Shaping an antibody against a gamma-glutamylcyclotransferase family protein

Our target was a gamma-glutamylcyclotransferase family protein from Sphaerotilaceae, with this sequence: MSALIFTYGTLKAGFRNQHWNEGERVPGVFETLVPLPLYVIGPRHLPWLLELPGQGLRVQGELYRVDAAGLARMDELEQVDEPLWYRRAPLQVRGSDGRVWDCEVYFGCATRWAQEQVHLGPLAAYTQEHAAQRERALALGPTDSQKPRPPRRMHAEDGNSRD

The site was mostly loops, mixing charged and hydrophobic side chains beside a short helix. We approached it with this antibody Fv: VH: QVQLQESGPGLVKPSETLSLTCTVSGGFSKKLQDSWVRQPPGKGLEWIGYIQNDGITLYNPSLKSRLTISVDMSKSQFSLTLSSATAADTAVYYCARPSPNSYYFFQAYWGQGTLVTVSS VL: DIVMTQSPLSLPVTPGEPASISCRSSQSLLASNGKIYLAWYLQKPGQSPQLLIYLASKRASGVPDRFSGSGSGTDFTLKISRVEAEDVGVYYCMQRLFVPLTFGQGTRLEIK

Co-folded model of the target and the binder:
């Protein structure tokens, strides 16, 4: 009935897509059991975790207990029916008490990573500073350097800014 | 009914830029993968790439260095440019769009196609 | 690039008879979500492609039930139980699991 989901990006508490995550947070701090490469890619500065065990760093994140309805909502945001975007897959994580948990995570498509501009990574964590860099990049938009544009308070770049 | 219509010059000189526009009756309120596909005369189909209304693209790697796909939501249009055109770029160019909520991102709506000839 | 190999390339049929077209991919098209990202398109003479089958076996809206798709992994088949004159054209299989998205070379179905 319920699933455990490890979040490392914008689904984390205090990040842009938190409201898509209706799960109950498992107390504590978690990291991937093995190193995995986490990048920030593309014009929207997306956090992109690749399923390449043994590469990159142990990635920090949060663990959530999610029922079937909540999981469907997260799958919708992550477009799991689009194989060239995110996919949900098994992962092991370790809490600060040393306990190993079996959970699931959203991995980004390696082919898209290969095509997109890589801004940062491999990272151990996607931070608020990285999210602020994304917000600045989106506020500038495609700019004619000779004609400054007014800043916008709300962004619709995820297509769900209204969700 | 969603309708797509290609427009642009039918003749392009070698080394110049091939430029096409697709007008979409359904607009850009949903995040769909609006695509370009081409077909050289008498030959099969070749995927070029797609764009979403948030500017996210995916390009055929064989074309990526010359290719730009862009969207103009105010005009209900998305566009293709392919720089440094050669005779190998001669083809019928189609724009296409998936159905919302079905077909798992497979293109379901197609324009009628427009022939672009690259010739001196 | 994922190569999509169709057989036969030319398929003359008598109206009312069945037809079968094969498509083989150079890698499995089964995604981790359990879905098979394979489609069939028909391009009638002078027309744009039209979607017939998606996810290997599901018919698109408005496609007659004489069309069916099957297969798994790397081997796929499109069947027409009774060919009609309106079925003439070029049939393409297409995959969208890997970049670039690729089509088969096409199968021309003709009435004898």
């Amino acid at each position: 009935m319920s699933a455990l989901i490890f979040t490392y990006g914008t689904l984390k508490a205090g990040f842009r897509n938190q409201h898509w995550n209706e799960g109950e947070r498992v107390p504590g701090v978690f990291e991937t059991l093995v190193p995995l490469p986490l990048y920030v890619i593309g014009p929207r500065h997306l956090p992109w975790l690749l399923e390449l065990p043994g590469q990159g760093l142990r990635v920090q994140g949060e663990l959530y207990r999610v029922d079937a309805a909540g999981l469907a909502r997260m799958d919708e945001l992550e477009q799991v029916d689009e194989p060239l975007w995110y996919r949900r897959a098994p992962l092991q994580v370790r809490g600060s008490d040393g306990r190993v948990w079996d959970c699931e995570v959203y991995f980004g498509c390696a082919t898209r990573w290969a095509q997109e501009q890589v801004h940062l990574g491999p990272l151990a964590a996607y931070t608020q500073e990285h999210a602020a860099q994304r917000e600045r990049a989106l506020a500038l938009g495609p700019t004619d350097s000779q004609k400054p544009r007014p800043p916008r308070r709300m962004h619709a770049e995820d297509g769900n800014s209204r969700d | 009914q969603v309708q797509l219509q290609e427009s642009g010059p039918g003749l392009v000189k070698p080394s110049e830029t091939l430029s096409l526009t697709c007008t979409v009756s359904g607009g850009f309120s949903k995040k769909l993968q609006d695509s370009w596909v081409r077909q050289p005369p008498g030959k099969g189909l070749e995927w070029i790439g797609y764009i979403q209304n948030d500017g996210i693209t995916l390009y055929n790697p064989s074309l990526k260095s010359r290719l730009t796909i862009s969207v103009d939501m105010s005009k209900s249009q998305f566009s293709l440019t392919l720089s440094s055109a050669t005779a190998a770029d001669t083809a019928v160019y189609y724009c296409a769009r998936p159905s919302p909520n079905s077909y798992y991102f497979f293109q379901a709506y197609w324009g009628q196609g427009t022939l672009v000839t690259v010739s001196s | 690039d994922i190569v999509m190999t169709q057989s036969p390339l030319s398929l003359p049929v008598t109206p009312g008879e069945p037809a079968s077209i094969s498509c083989r991919s150079s890698q499995s098209l089964l995604a981790s979500n359990g879905k098979i990202y394979l489609a069939w398109y028909l391009q009638k003479p002078g027309q744009s492609p039209q979607l017939l089958i998606y996810l290997a076996s599901k018919r698109a809206s408005g496609v007659p039930d004489r069309f069916s798709g099957s297969g798994s992994g790397t081997d796929f088949t499109l069947k027409i139980s009774r060919v009609e004159a309106e079925d003439v054209g070029v049939y393409y299989c297409m995959q969208r699991l890997f970049v670039p998205l690729t089509f088969g070379q096409g199968t021309r179905l003709e009435i004898k």

Every structure and binding outcome you will meet was computed, not measured. H: and L: mark the antibody's heavy and light chains, each numbered sequentially, and unprefixed residues are the target's. Each mutant was compared with its parent, the best design so far.

We began with H:I56→V + L:N33→G + L:Y37→L, and predicted affinity fell steeply. In the parent, H:I56 lay against R44 and W85, while L:N33 and L:Y37 hydrogen-bonded to the backbone of V80 and D81. Glycine and leucine cannot supply those side-chain bonds, which may explain why no reliable pose emerged.

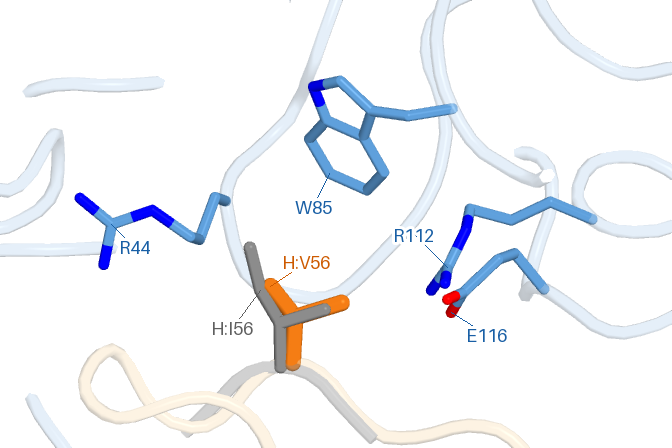
H:I56→V on the parent's pose near R44 and W85, with the old side chain gray, the new one orange and target residues blue. Dashes in these pictures mark polar contacts in a single prediction; the discussion ignores those that don't recur across predictions.

H:Y59→L + L:S32→E + L:L97→H was far less likely to bind, by the model, and could not be placed with confidence. H:Y59 had bonded to Q115 through its backbone, which leucine retains, and L:S32 had only grazed R87. Putting polar histidine where L:L97 covered P83 was one plausible cost.

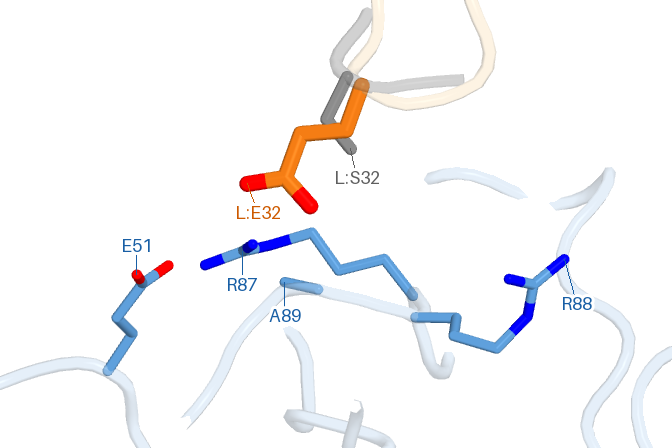
L:S32→E on the parent's pose, with E51, R87 and R88.

With H:I56→R + L:S32→D + L:Y37→W, predicted affinity dropped sharply, leaving no dependable pose. Arginine brought a positive charge toward R44, and tryptophan lacked the hydroxyl that L:Y37 offered D81. Either might have outweighed any attraction between the new aspartate and R87.

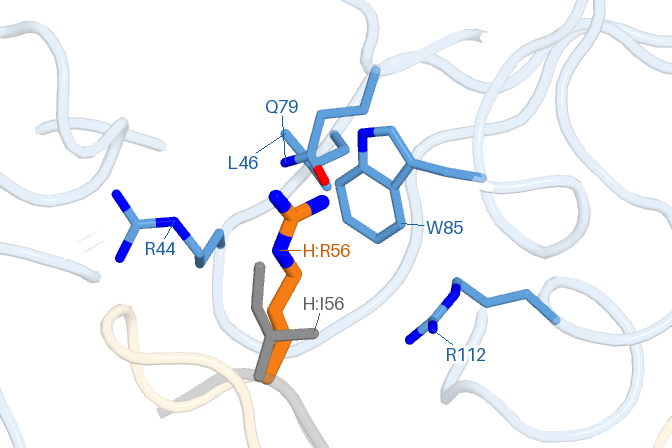
H:I56→R on the parent's pose, with R44, W85 and R112.

For H:Y50→W + L:Y37→H + L:V99→L, predicted affinity fell and the pose moved. H:W50 merely brushed E82 and R112, losing tyrosine's hydrogen bond to R112. L:H37 still rested on P83 but no longer bonded to D81, and L:L99 kept T111 while trading L84 for Q115. The lost hydrogen bonds seemed the likeliest cause.

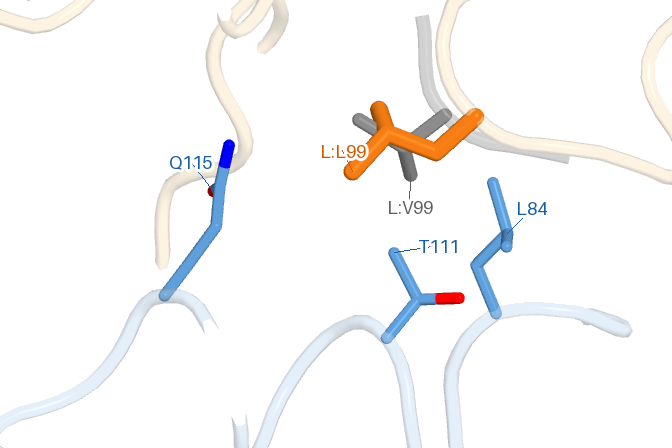
L:V99→L with L84, T111 and Q115.

Next came H:I56→L + H:L58→F + L:K35→L, which the model found much less likely to bind. H:L58 had leaned on R112, and L:K35 had lightly touched D81. Reshaping the side chains beside R44 and R112, or removing a positive charge near D81, could have hurt, but the pose was too uncertain to tell.

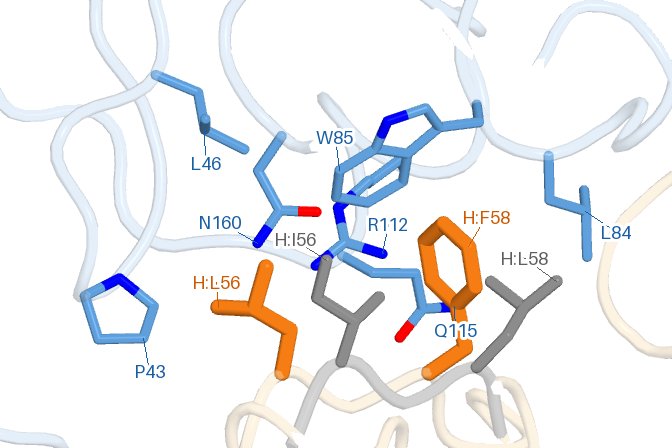
H:I56→L and H:L58→F with P43, L84, W85 and R112.

H:K31→I + H:L58→F + L:L97→D brought a large fall in predicted affinity and no settled pose. Isoleucine could not reproduce the bonds from H:K31 to the E157 and D158 backbone, and the ring again added bulk by R112. Aspartate put a charge against P83, within an already acidic loop, probably a poor match.

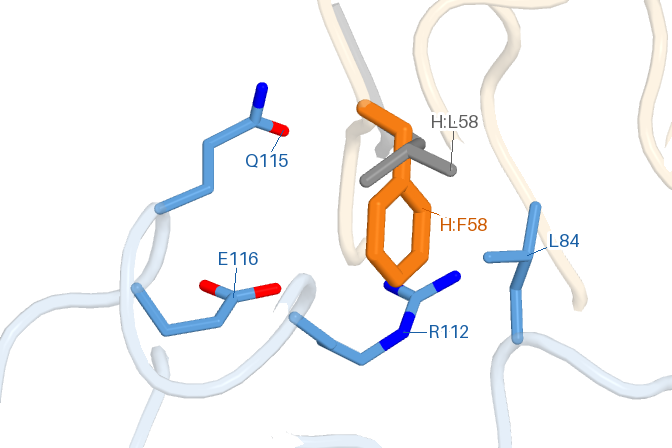
H:L58→F on the parent's pose, with L84, R112 and Q115.

After H:Q52→S + L:S32→P + L:R96→Y, binding was far less likely, by the model, with no trustworthy placement. H:Q52 and L:S32 had scarcely reached Q79 and R87, whereas L:R96 had formed a salt bridge with E82. That lost charge pair was a natural suspect, although proline might also have distorted CDR-L1.

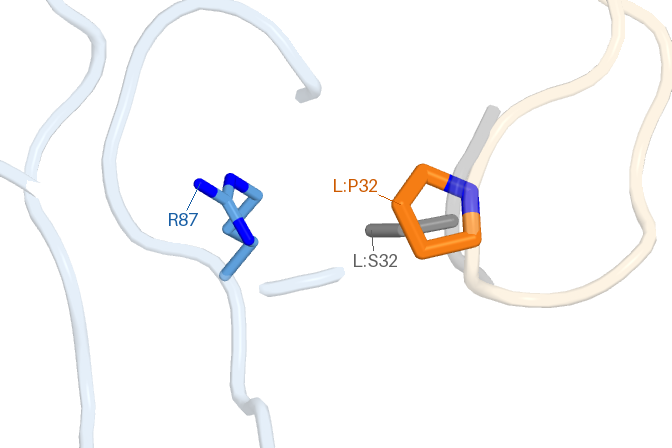
L:S32→P on the parent's pose, beside R87.

Under H:I56→L + H:L58→Y + L:L97→M, predicted affinity plunged and the pose became uncertain. The original residues had lain against R44, W85, R112 and P83. Their replacements all retained hydrophobic surface, suggesting that shape mattered too.

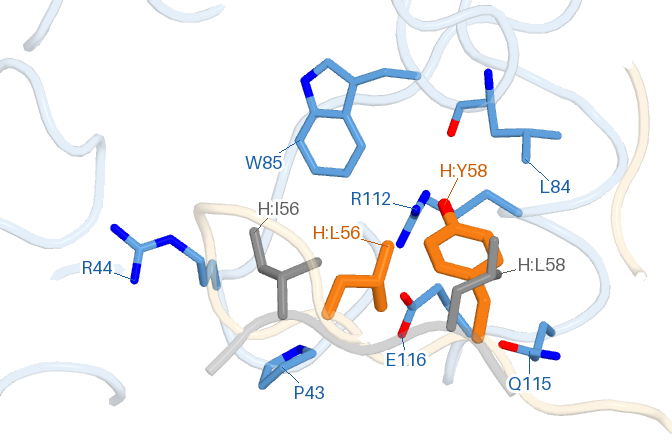
H:I56→L and H:L58→Y on the parent's pose, with R44, W85 and R112.

H:L58→F + L:N33→D + L:V99→A left the antibody much less likely to bind, by the model, without a credible pose. Besides the ring near R112, consider aspartate, which cannot donate a hydrogen bond to the V80 backbone as asparagine can. Alanine also offered less surface to L84 and T111.

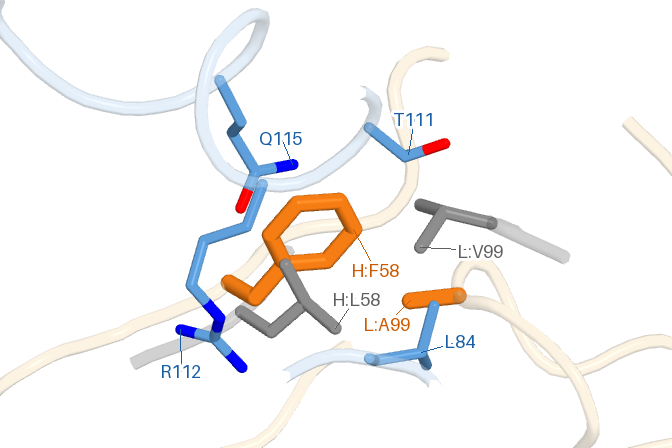
H:L58→F and L:V99→A on the parent's pose, with L84, T111 and R112.

When we tried H:L58→Y + H:F105→L + L:V99→T, predicted affinity fell heavily, and no clear pose remained. This added a ring by R112, removed the one lying across D81 and E82, and put a hydroxyl by L84. Any of these could have spoiled the packing.

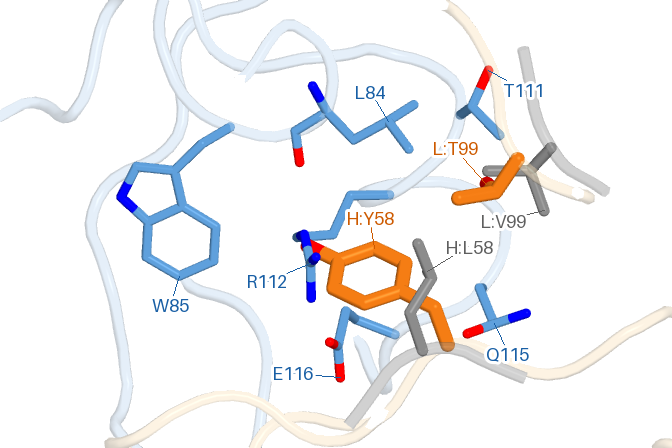
H:L58→Y and L:V99→T on the parent's pose, with L84, T111 and R112.

With H:S29→D + H:K31→D + H:Y104→P, predicted affinity rose. Position H:29 made no lasting contact before or after. H:D31 gave up lysine's backbone bonds to E157 and D158, just skimming D158, and H:P104 lost tyrosine's contact with D81. The pose shifted, but these contacts did not explain the gain. This mutant became the parent.

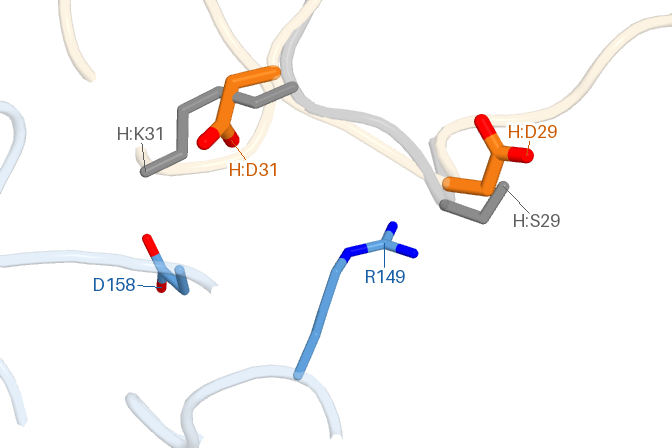
H:K31→D and H:S29→D near R149 and D158, with the old binder laid onto the new pose.

H:D31→Y + H:G55→I + L:V99→Q sent predicted affinity far down and yielded no firm pose. Tyrosine removed the new acid near D158, and polar glutamine replaced the valine against L84 and T111. H:G55 had no regular target contact, but isoleucine might have strained CDR-H2.

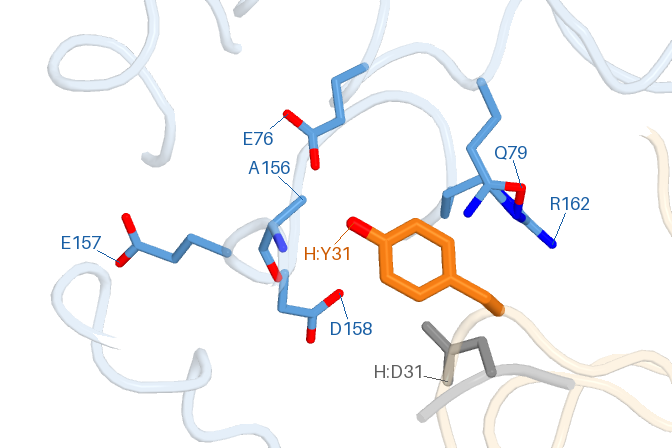
H:D31→Y on the parent's pose, with Q79, E157 and D158.

H:I56→S alone made the antibody more likely to bind, by the model. Isoleucine had sat against R44 and W85, whereas serine rested on P43 in a shifted pose. H:L58 regained its packing against R112, while H:T57 lost its backbone bond to that residue. A small polar side chain apparently let CDR-H2 settle better, and we kept it.

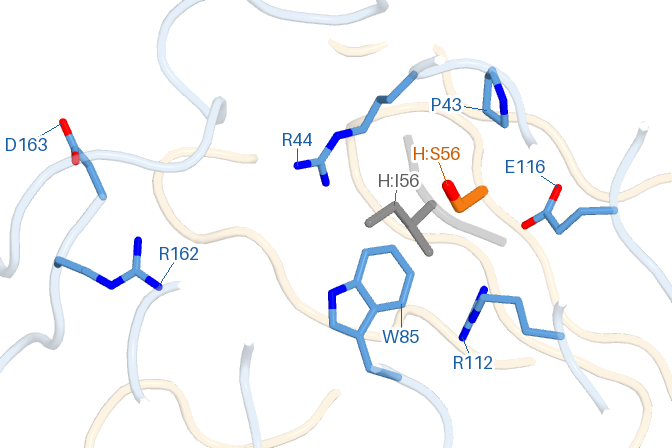
H:I56→S with P43, R44, W85 and R112.

On that parent, H:N53→G + H:P100→K + H:N101→D raised predicted affinity. Glycine dropped the faint contacts of H:N53 with P142 and Q146, and the two CDR-H3 positions stayed clear of the target. Elsewhere, H:K30 gained packing and a backbone hydrogen bond with R44, despite their like charges. The benefit was perhaps indirect, through loop shape, and all three mutations were carried forward.

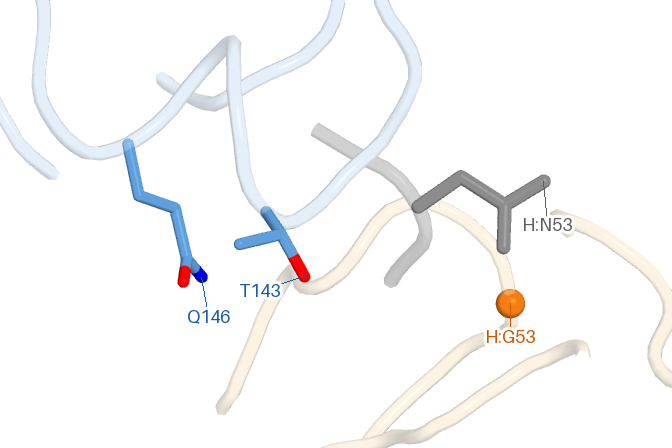
H:N53→G near T143 and Q146.

L:Y37→I alone cut predicted affinity drastically, leaving no convincing pose. Tyrosine had bonded to the D81 backbone while lying against P83. Isoleucine has neither hydroxyl nor ring, so that pairing probably helped anchor the acidic loop. We kept tyrosine.

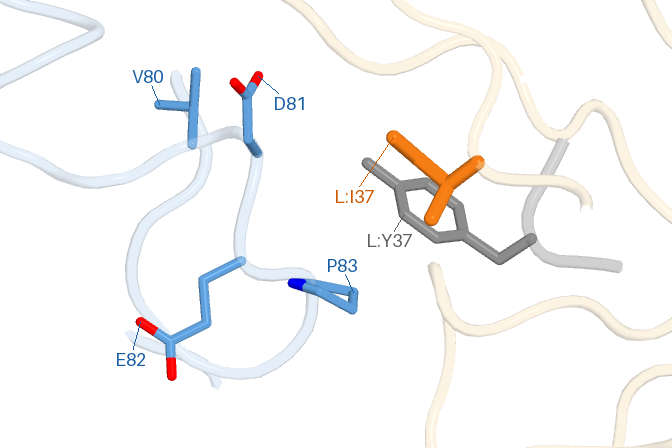
L:Y37→I with V80, D81, E82 and P83.

The best design therefore carried H:S29→D + H:K31→D + H:N53→G + H:I56→S + H:P100→K + H:N101→D + H:Y104→P. Its predicted affinity was far above the starting antibody's, with a confidently modelled interface. Here is its sequence: VH: QVQLQESGPGLVKPSETLSLTCTVSGGFDKDLQDSWVRQPPGKGLEWIGYIQGDGSTLYNPSLKSRLTISVDMSKSQFSLTLSSATAADTAVYYCARPSKDSYPFFQAYWGQGTLVTVSS VL: DIVMTQSPLSLPVTPGEPASISCRSSQSLLASNGKIYLAWYLQKPGQSPQLLIYLASKRASGVPDRFSGSGSGTDFTLKISRVEAEDVGVYYCMQRLFVPLTFGQGTRLEIK

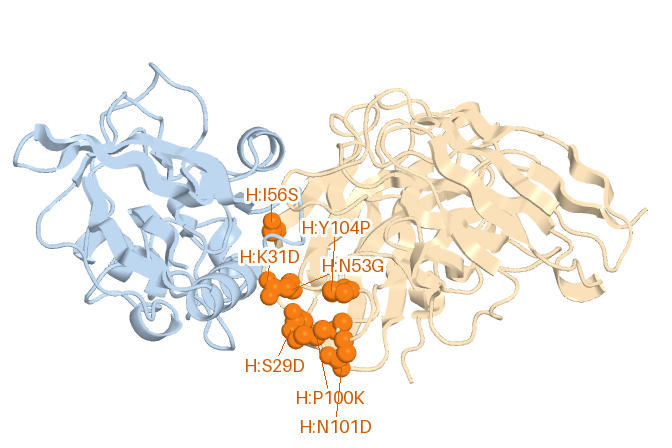
The final complex, with the target pale blue, the binder pale orange and side chains differing from the start as orange spheres.

So what did this target want? Along the loop from V80 to L84, the predictions favored hydrogen-bond donors, positive charge and close packing. L:N33 and L:Y37 bonded to its backbone, L:K35 and L:R96 paired with D81 and E82, and H:Q33 also bonded to E82. H:F105 lay across both acids, while aliphatic L:L97 and L:V99 covered P83, L84 and T111.

Around the arginines, they favored acidic and polar partners. In the final model, H:D31 and H:D54 formed salt bridges with R44, while H:Y50, H:Q52 and H:S56 hydrogen-bonded to R112, the serine also reaching E116. H:L58 nestled against L84, R112 and Q115.

The clearest lessons were to favor small, polar serine at H:56 and avoid replacing L:Y37, since both positions were tested alone. The predictions also discouraged rings at H:58, polar residues at L:97 or L:99, and loss of the charge at L:96, though those changes only ever came in combination.